The site on this bacterial peptidyl-prolyl cis-trans isomerase mixes nonpolar side chains, exposed loop backbone and charges of both signs. A binder, here an antibody Fv, must cover the greasy surface without leaving buried polar groups unpartnered. All structures and binding effects described are computed, not measured.

Target: MSTDNVDELQVIDHTQGEGDEAVSGKSIVVHYSGWLYDEVGTDNKGSKFDSSLDRNDPFSFVLGAGMVIKGWDQGFAGMKVGGKRTLIIPADMGYGAAGAGGVIPPNATLVFEVELLEVRG

Starting design: VH: QVQLQQSGAELVRPGTSVKISCKASGYSITEAAMGWVKQRPGHGLEWIGDIFAASGNTNYNEKFKGKATLTADTSSSTAYMQLSSLTSEDSAVYFCATHGPRHQYWGQGTTLTVSS VL: DIQMTQSSSSFSVSLGDRTTITCKASEDISKLLAWFQQKPGNAPRLLISGASTLKTGVPSRFSGSGSGKDYTLSITSLQTEDVATYYCQQDLSLPFTFGGGTKLEIK

Folding the sequences together gives this model.
């Protein structure tokens, strides 16, 4: 199960935004990059599995609606537009024992770098 | 290649229930929320709800609460929609569709006919 | 609920023409608008997200624009394969809602 001492969501702010705040119930537009957690990797990053930046295709979702992993619904809350964070997401707030499509193994801890582009609504 | 394969057409009597399946191949249904859409001639497209299989969370259009029940089986990568207490107003084509930045796919549709 | 209105239910157009389809939201949806194409017997196909982001595999003759409540899908140099019904959808807030559709027909 967990061998990496990550048992709760870790939120590390790199840039404080100055714009609108992401609150539950509002749609937000984000950029993200995601890696598997690697305790000994640079910035705890293992294999990269996805990035909206690589596609130049921002992703939007209703915050707090359970349409994304729990680590995102909680990790974006309180961000302001222009802000950048690292989210370290334990498996039970990520994809759990099921994993995702063979690129995210069962019980994986995840590292995301995220940027809040817009709060709408 | 990603594909959403829905179960076949259904002809059913009023007052019964039906369960429509949507099997994902080429990706896992845990990767993105799965939405469901109703289409009737003259009524366009209506969003019914969605399910995020990784968490089991569902959202329903209020119009369809009590009518539709969304479930998922992650081991078979299959989403389901059950429609209950069927009436002629439920006759439509029903689609499953992903909601995610990498997964912009629709099932082929399932035609439901409710006839006495 | 946010209502989406496509004022024209159909157009008759000529091959090679430029065509625009409009969509109006009942409230500001901040460019959280998608355009779908649907041909008879088929599922809808996502063409554009975020009002203007063209999805992979969609021909460059399609483009989207707009802000606030007012949005437009443009098709330049219309081709026979573009004959379809086009729907807009807001994805700002639940429940997500669609416009009534605009059918393009060849004159």
């Amino acid at each position: 199960m967990s061998t990496d001492n990550v048992d709760e969501l870790q939120v590390i702010d790199h840039t404080q935004g100055e714009g609108d705040e992401a609150v539950s119930g509002k749609s937000i537009v984000v950029h993200y990059s995601g890696w598997l957690y690697d305790e000994v990797g640079t910035d705890n990053k293992g294999s990269k599995f996805d990035s909206s930046l690589d596609r130049n295709d921002p992703f939007s979702f209703v915050l707090g609606a359970g349409m994304v992993i729990k680590g995102w619904d909680q990790g974006f809350a309180g961000m302001k537009v222009g802000g950048k964070r690292t989210l370290i997401i334990p498996a039970d707030m990520g994809y759990g024992a099921a994993g995702a499509g063979g690129v995210i193994p069962p019980n994986a801890t995840l590292v995301f770098e995220v940027e809040l582009l817009e709060v709408r609504g | 290649q990603v594909q959403l394969q829905q179960s076949g057409a259904e002809l059913v009597r009023p007052g019964t229930s039906v369960k429509i399946s949507c099997k994902a191949s080429g990706y896992s249904i845990t990767e993105a929320a799965m939405g469901w859409v109703k289409q009737r001639p003259g009524h366009g497209l209506e969003w019914i709800g969605d399910i995020f299989a990784a968490s089991g969370n569902t959202n329903y259009n209020e119009k369809f609460k009590g009518k539709a029940t969304l479930t998922a089986d992650t081991s078979s990568s299959t989403a389901y929609m059950q429609l209950s207490s069927l009436t002629s107003e439920d006759s439509a084509v029903y689609f499953c569709a992903t909601h995610g930045p990498r997964h912009q796919y629709w099932g082929q549709g399932t035609t439901l006919t409710v006839s006495s | 609920d946010i209502q989406m209105t496509q004022s024209s239910s159909s157009f008759s157009v000529s091959l090679g023409d430029r065509t625009t389809i409009t969509c109006k939201a009942s409230e500001d949806i901040s460019k959280l608008l998608a355009w779908f194409q649907q041909k008879p017997g088929n599922a809808p196909r996502l063409l554009i997200s975020g009002a203007s982001t063209l999805k992979t595999g969609v021909p460059s003759r399609f483009s989207g624009s707009g802000s606030g409540k007012d949005y437009t899908l443009s098709i330049t140099s219309l081709q026979t394969e573009d004959v379809a019904t086009y729907y807009c959808q807001q994805d700002l807030s639940l429940p997500f809602t669609f416009g009534g559709g605009t059918k393009l027909e060849i004159k």

Numbering is sequential along each chain. Binder residues carry VH or VL; all others are the target's. The starting design is the first running best.

## Variant 1

VH Phe52 rests against Met67, Val68 and Ile69, and VL Leu32 against Arg120. Good or bad for binding: leucine in place of VH Phe52, with tyrosine in place of VL Leu32?

Result: Bad, with a large predicted loss. No reliable pose emerges, so neither mutation can be singled out.

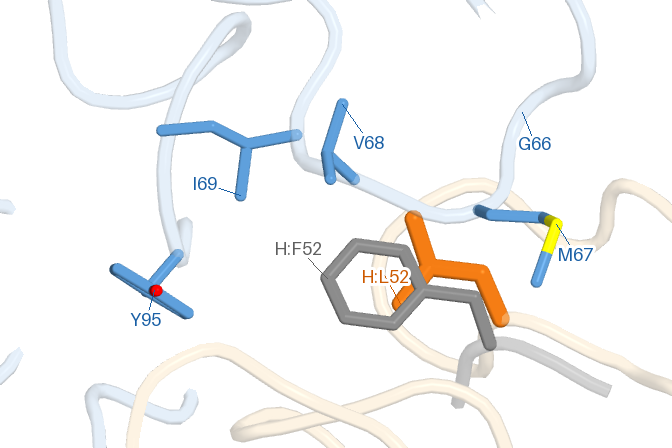
Leucine in place of VH Phe52 near Met67, Val68 and Ile69, with the old side chain gray, the new orange and target residues blue. Only one of the repeated predictions is pictured each time, with dashes for its possible hydrogen bonds; the description keeps to bonds found in a majority of the models.

## Variant 2

Serine goes in place of VH Thr30, tyrosine in place of VH Arg102 and asparagine in place of VL Leu32. The threonine hydrogen-bonds to the Gly99 backbone, the arginine forms a salt bridge with Asp50 near Arg55, and the leucine touches Arg120. Tighter, looser or the same binding?

Result: Looser, by prediction. VH Ser30 touches Tyr95 and Ala100, VH Tyr102 hydrogen-bonds to Asp50, and VL Asn32 adds a hydrogen bond to Ser27. These probably cannot repay the lost salt bridge and hydrogen bonds to Gly99, Gly101 and Arg120.

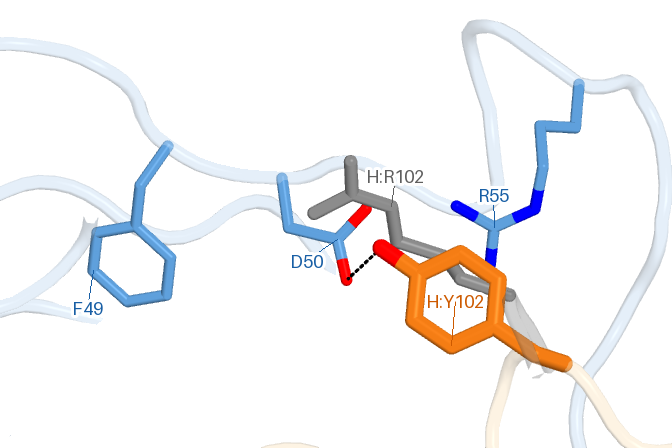
Tyrosine in place of VH Arg102, near Asp50 and Arg55.

## Variant 3

VL Leu92 touches Arg120 and Gly121, and its backbone hydrogen-bonds to Ser27. Should phenylalanine in its place be avoided, alongside leucine in place of VH Phe52 and methionine in place of VL Leu32?

Result: Yes, predicted binding drops. The pose is too uncertain to show why.

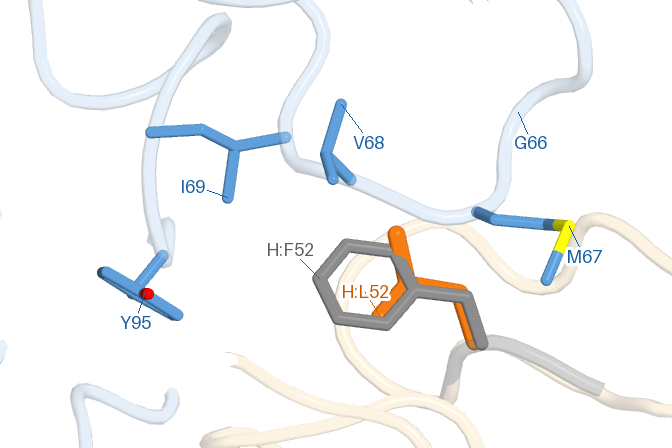
Leucine in place of VH Phe52, near Met67, Val68 and Ile69.

## Variant 4

VH Ser55 grazes Gly66 and Lys70. Is threonine in its place, with phenylalanine in place of VL Leu92 beside Arg120, harmful or helpful?

Result: Very harmful in the model, with no dependable pose. Both variants carrying VL Phe92 lose, possibly through crowding, but neither isolates it.

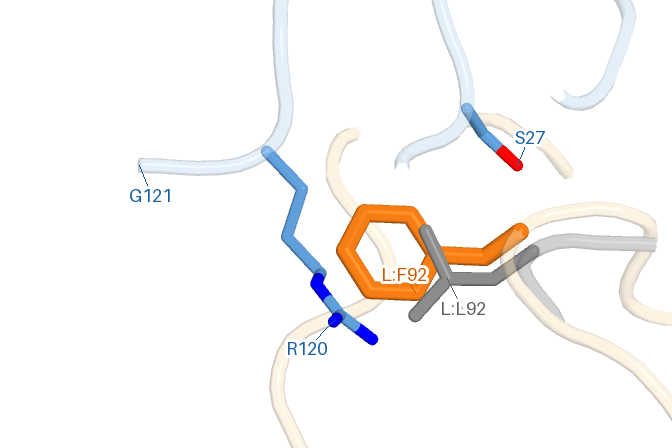
Phenylalanine in place of VL Leu92, near Ser27, Arg120 and Gly121.

## Variant 5

VH Gly100 brushes Phe59. Is it correct that isoleucine in its place outperforms the running best?

Result: Incorrect; it is predicted to underperform. Its contacts are uncertain, but CDR-H3 may need glycine's smallness or flexibility.

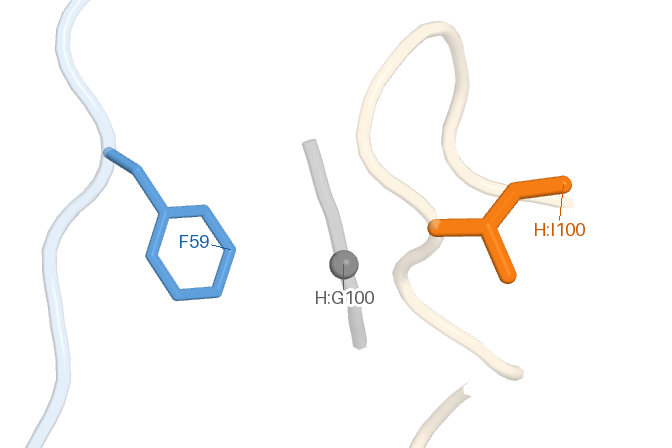
Isoleucine in place of VH Gly100, near Phe59.

## Variant 6

VH Ser28 skims Ala100 and Gly101; VH Glu31 lies against both, hydrogen-bonding to the Gly101 backbone. Good or bad: glycine in place of VH Ser28, aspartate in place of VH Glu31 and isoleucine in place of VL Leu32?

Result: Bad, by a wide computed margin. The shorter aspartate might miss Gly101, though no trustworthy pose supports this.

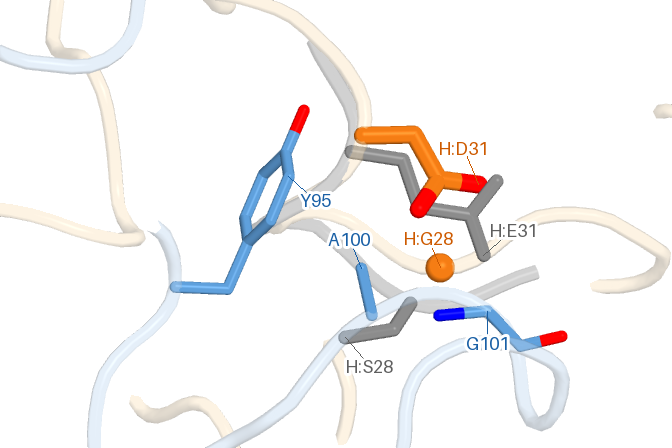
Aspartate in place of VH Glu31 and glycine in place of VH Ser28, near Ala100 and Gly101.

## Variant 7

VL Ser30 hydrogen-bonds through its backbone to Arg120, and VL Phe96 covers Val62 and Met67. With glycine and isoleucine in their respective places, is binding tighter, looser or the same?

Result: Much looser, the model predicts, and the pose is unresolved. A floppier loop or reduced nonpolar coverage could contribute.

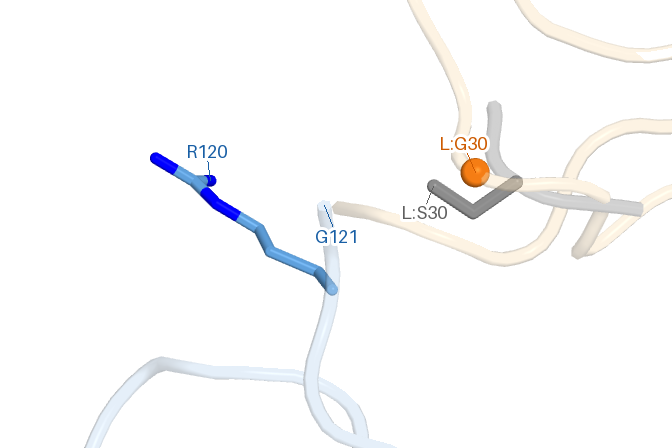
Glycine in place of VL Ser30, near Arg120 and Gly121.

## Variant 8

VH Asn59 hydrogen-bonds to the Ala65 backbone. Should tryptophan in its place be avoided, alongside phenylalanine in place of VL Ser30 and arginine in place of VL Phe96?

Result: Yes, predicted binding falls sharply. Without a reliable pose, added bulk and a charge beside nonpolar Val62 and Met67 are only suspects.

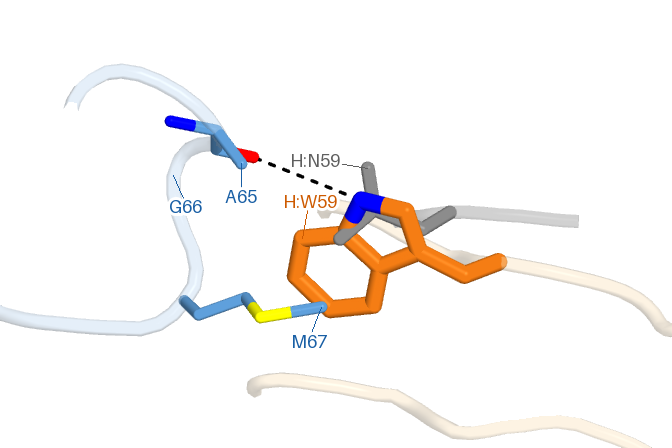
Tryptophan in place of VH Asn59, near Ala65, Gly66 and Met67.

## Variant 9

VH Ala54 sits against Tyr95, and VL Ser93 scarcely reaches Ser27. Are glycine and aspartate in their respective places harmful or helpful?

Result: Harmful, by prediction. The pose is uncertain, but losing alanine's methyl group may cost contact with Tyr95.

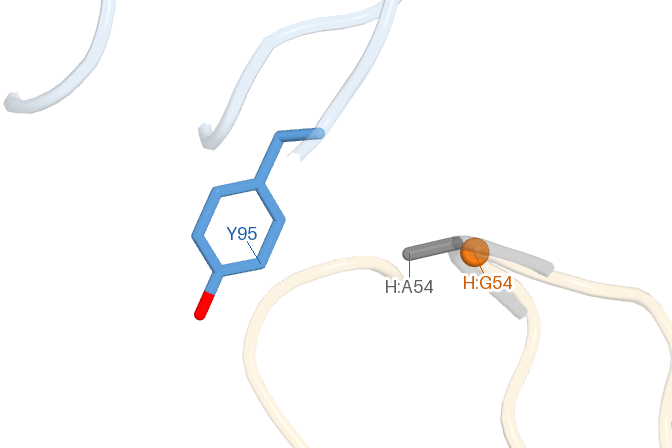
Glycine in place of VH Ala54, near Tyr95.

## Variant 10

Framework residue VL Ser49 makes no consistent target contact. Is it correct that tyrosine in its place beats the running best?

Result: Incorrect; modelled binding is far worse, with no settled pose. The contacts do not explain this.

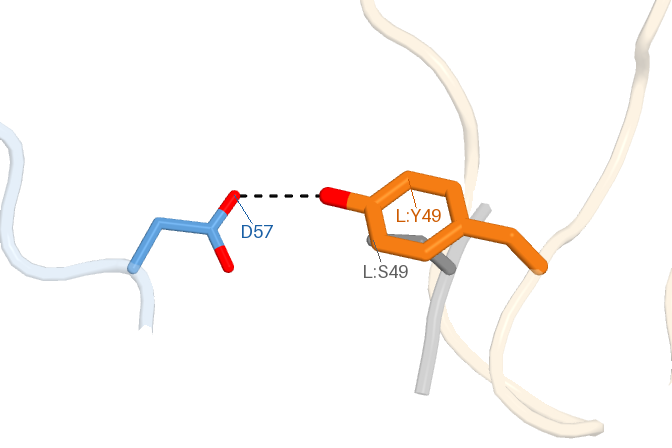
Tyrosine in place of VL Ser49, near Asp57.

## Variant 11

Aspartate goes in place of VH Ser55, asparagine in place of VL Lys31 and arginine in place of VL Lys55. The first old residue grazes Gly66 and Lys70, the second grazes Arg120, and the third forms a salt bridge with Asp57. Good or bad for binding?

Result: Good; predicted binding improves, making this the running best. VH Asp55 settles against Lys70, VL Asn31 has no lasting contact, and VL Arg55 keeps the bridge. Adding negative charge near Lys70 and removing positive charge near Arg120 may both help.

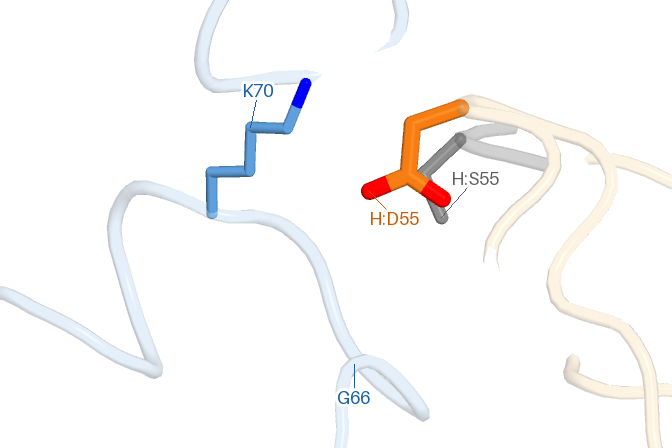
Aspartate in place of VH Ser55, near Gly66 and Lys70.

## Variant 12

VH Phe52 still covers Met67, Val68 and Ile69. With tyrosine in its place, is binding tighter, looser or the same?

Result: Far looser by prediction, with no credible pose. The only addition is a hydroxyl, which this nonpolar patch probably accommodates poorly.

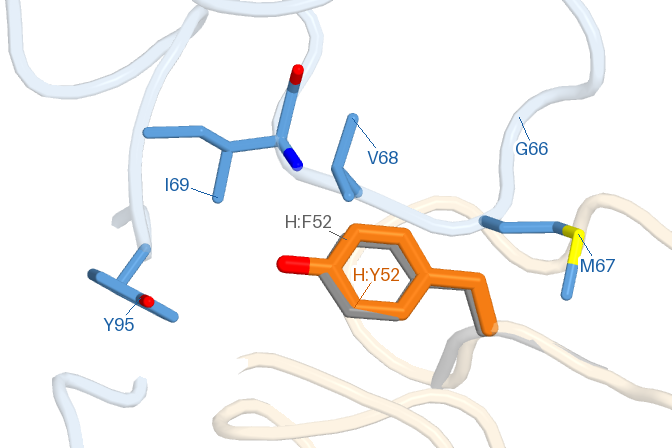
Tyrosine in place of VH Phe52, near Met67, Val68 and Ile69.

## Variant 13

In the running best, VH Asp50 touches Met67, and VH Asn57 hydrogen-bonds to the Ala65 and Gly66 backbone. Should phenylalanine in place of VH Asp50, with arginine in place of VH Asn57, be avoided?

Result: No, the pair greatly boosts predicted binding and joins the running best. VH Phe50 gives Met67 a nonpolar neighbor. VH Arg57 lies along Gly66 and Lys70, hydrogen-bonds to the Val68 backbone and forms a salt bridge with Asp73. Elsewhere, contacts form with Tyr95, Ala98 and Arg55. Either mutation, or both, could drive the gain.

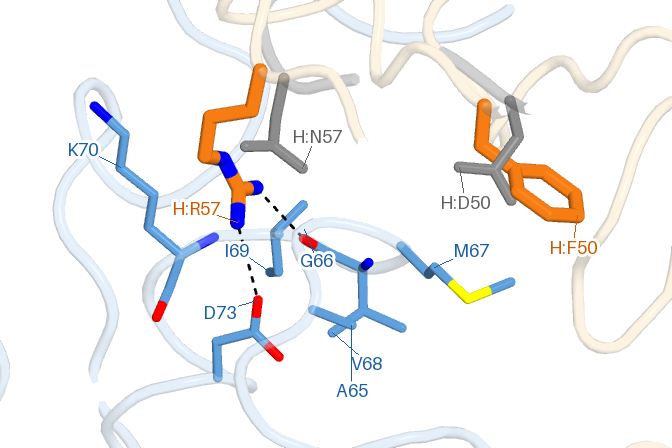
Arginine in place of VH Asn57 and phenylalanine in place of VH Asp50, near Met67, Val68, Lys70 and Asp73.

## Variant 14

Serine goes in place of VH Ala54, aspartate in place of VH Asn59 and valine in place of VL Leu92. The first two old residues meet Tyr95 and Ala65 respectively; the leucine meets Ser27, Arg120 and Gly121. Harmful or helpful?

Result: Harmful to predicted binding. VH Ser54 keeps Tyr95, but VH Asp59 loses the Ala65 hydrogen bond and the shorter VL Val92 loses Gly121, which plausibly explains the drop.

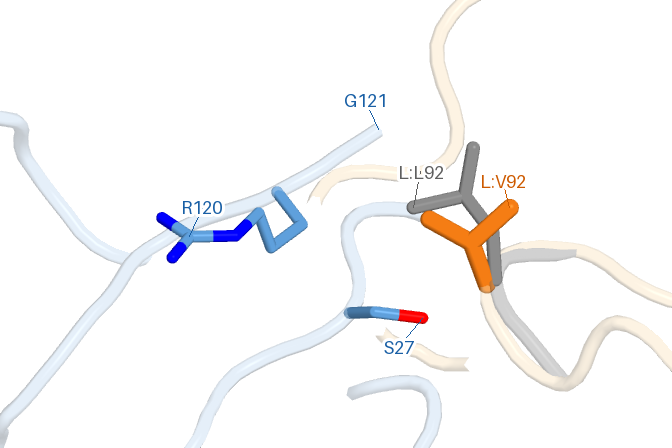
Valine in place of VL Leu92, near Ser27, Arg120 and Gly121.

## Variant 15

VL Leu32 leans on Arg120. Is it correct that glycine in its place outperforms the running best?

Result: Correct; predicted binding improves, and the mutation is kept. VL Gly32 hardly reaches Arg120, while VL Ser30 gains a hydrogen bond to the Gly121 backbone. Some contacts with Arg55, Ser27 and Val62 disappear. Removing bulk may let CDR-L1 fit the target's chain end better.

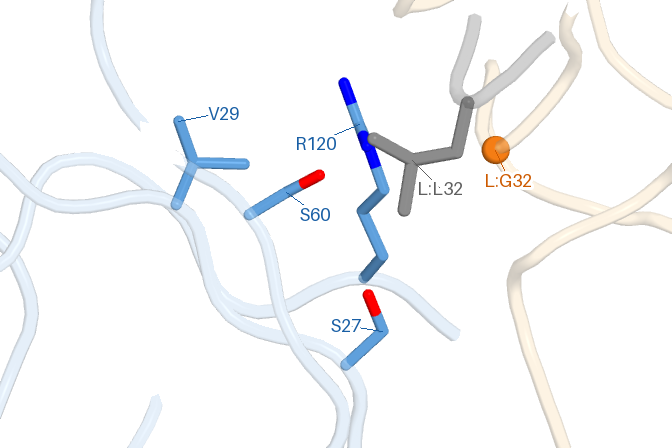
Glycine in place of VL Leu32, near Ser27 and Arg120.

## Variant 16

Tyrosine goes in place of VH Phe52 on the Met67 patch, asparagine in place of VH Arg57, which bonds to Val68 and Asp73, and aspartate in place of VL Ser30, which bonds to Arg120 and Gly121. Good or bad?

Result: Bad by prediction, so the running best stands. VH Tyr52 keeps the patch contacts, but VH Asn57 only skims Ala65 and Gly66, and VL Asp30 loses the Arg120 hydrogen bond. Losing the Asp73 bridge probably contributes.

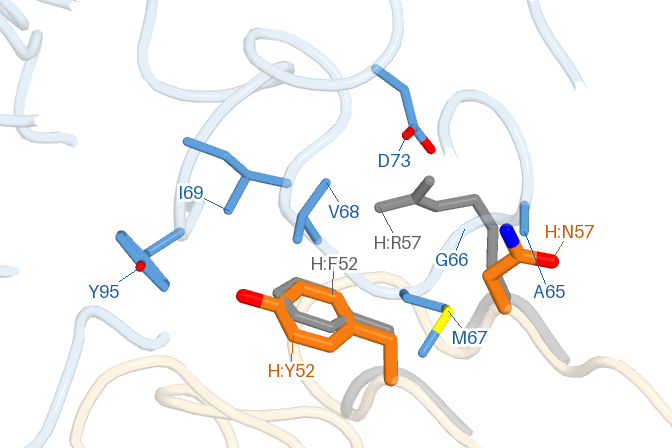
Tyrosine in place of VH Phe52 and asparagine in place of VH Arg57, near Met67, Val68 and Asp73.

## What this target wants

Variant 15 is the overall best, predicted to bind far better than the start. It carries VH Phe50, VH Asp55, VH Arg57, VL Asn31, VL Gly32 and VL Arg55.

Final design: VH: QVQLQQSGAELVRPGTSVKISCKASGYSITEAAMGWVKQRPGHGLEWIGFIFAADGRTNYNEKFKGKATLTADTSSSTAYMQLSSLTSEDSAVYFCATHGPRHQYWGQGTTLTVSS VL: DIQMTQSSSSFSVSLGDRTTITCKASEDISNGLAWFQQKPGNAPRLLISGASTLRTGVPSRFSGSGSGKDYTLSITSLQTEDVATYYCQQDLSLPFTFGGGTKLEIK

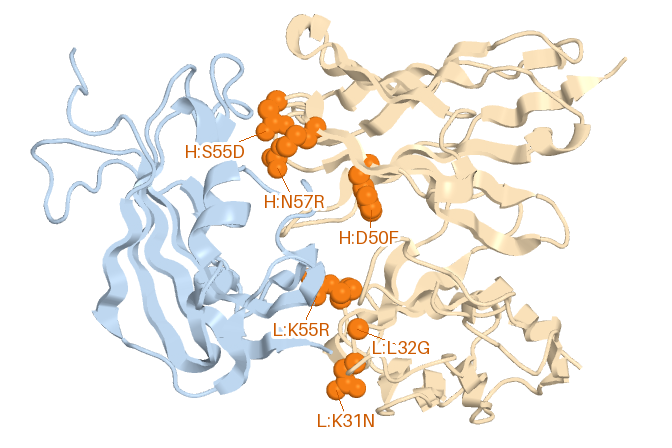
The final complex, target pale blue and binder pale orange, with mutated side chains as orange spheres.

The predictions favor a nonpolar center: VH Phe52 on Met67, Val68 and Ile69, VL Phe96 on Val62 and Met67, VH Pro101 on Tyr32 and Phe59, and a small VH Ala54 on Tyr95.

Around it they favor complementary charges: VH Arg57 with Asp73, VH Asp55 with Lys70, VH Arg102 with Asp50, and VL Arg55 with Asp57. Small polar residues, VH Thr30, VH Asn59 and VL Ser30, hydrogen-bond to target backbone. Beside Arg120, VL Leu92 supplies packing, while glycine beats leucine at VL position 32.

The clearest predicted liabilities, each tested alone, are tyrosine in place of VH Phe52 or VL Ser49, and isoleucine in place of VH Gly100. Most other preferences rest on modelled contacts or combined mutations and are less certain.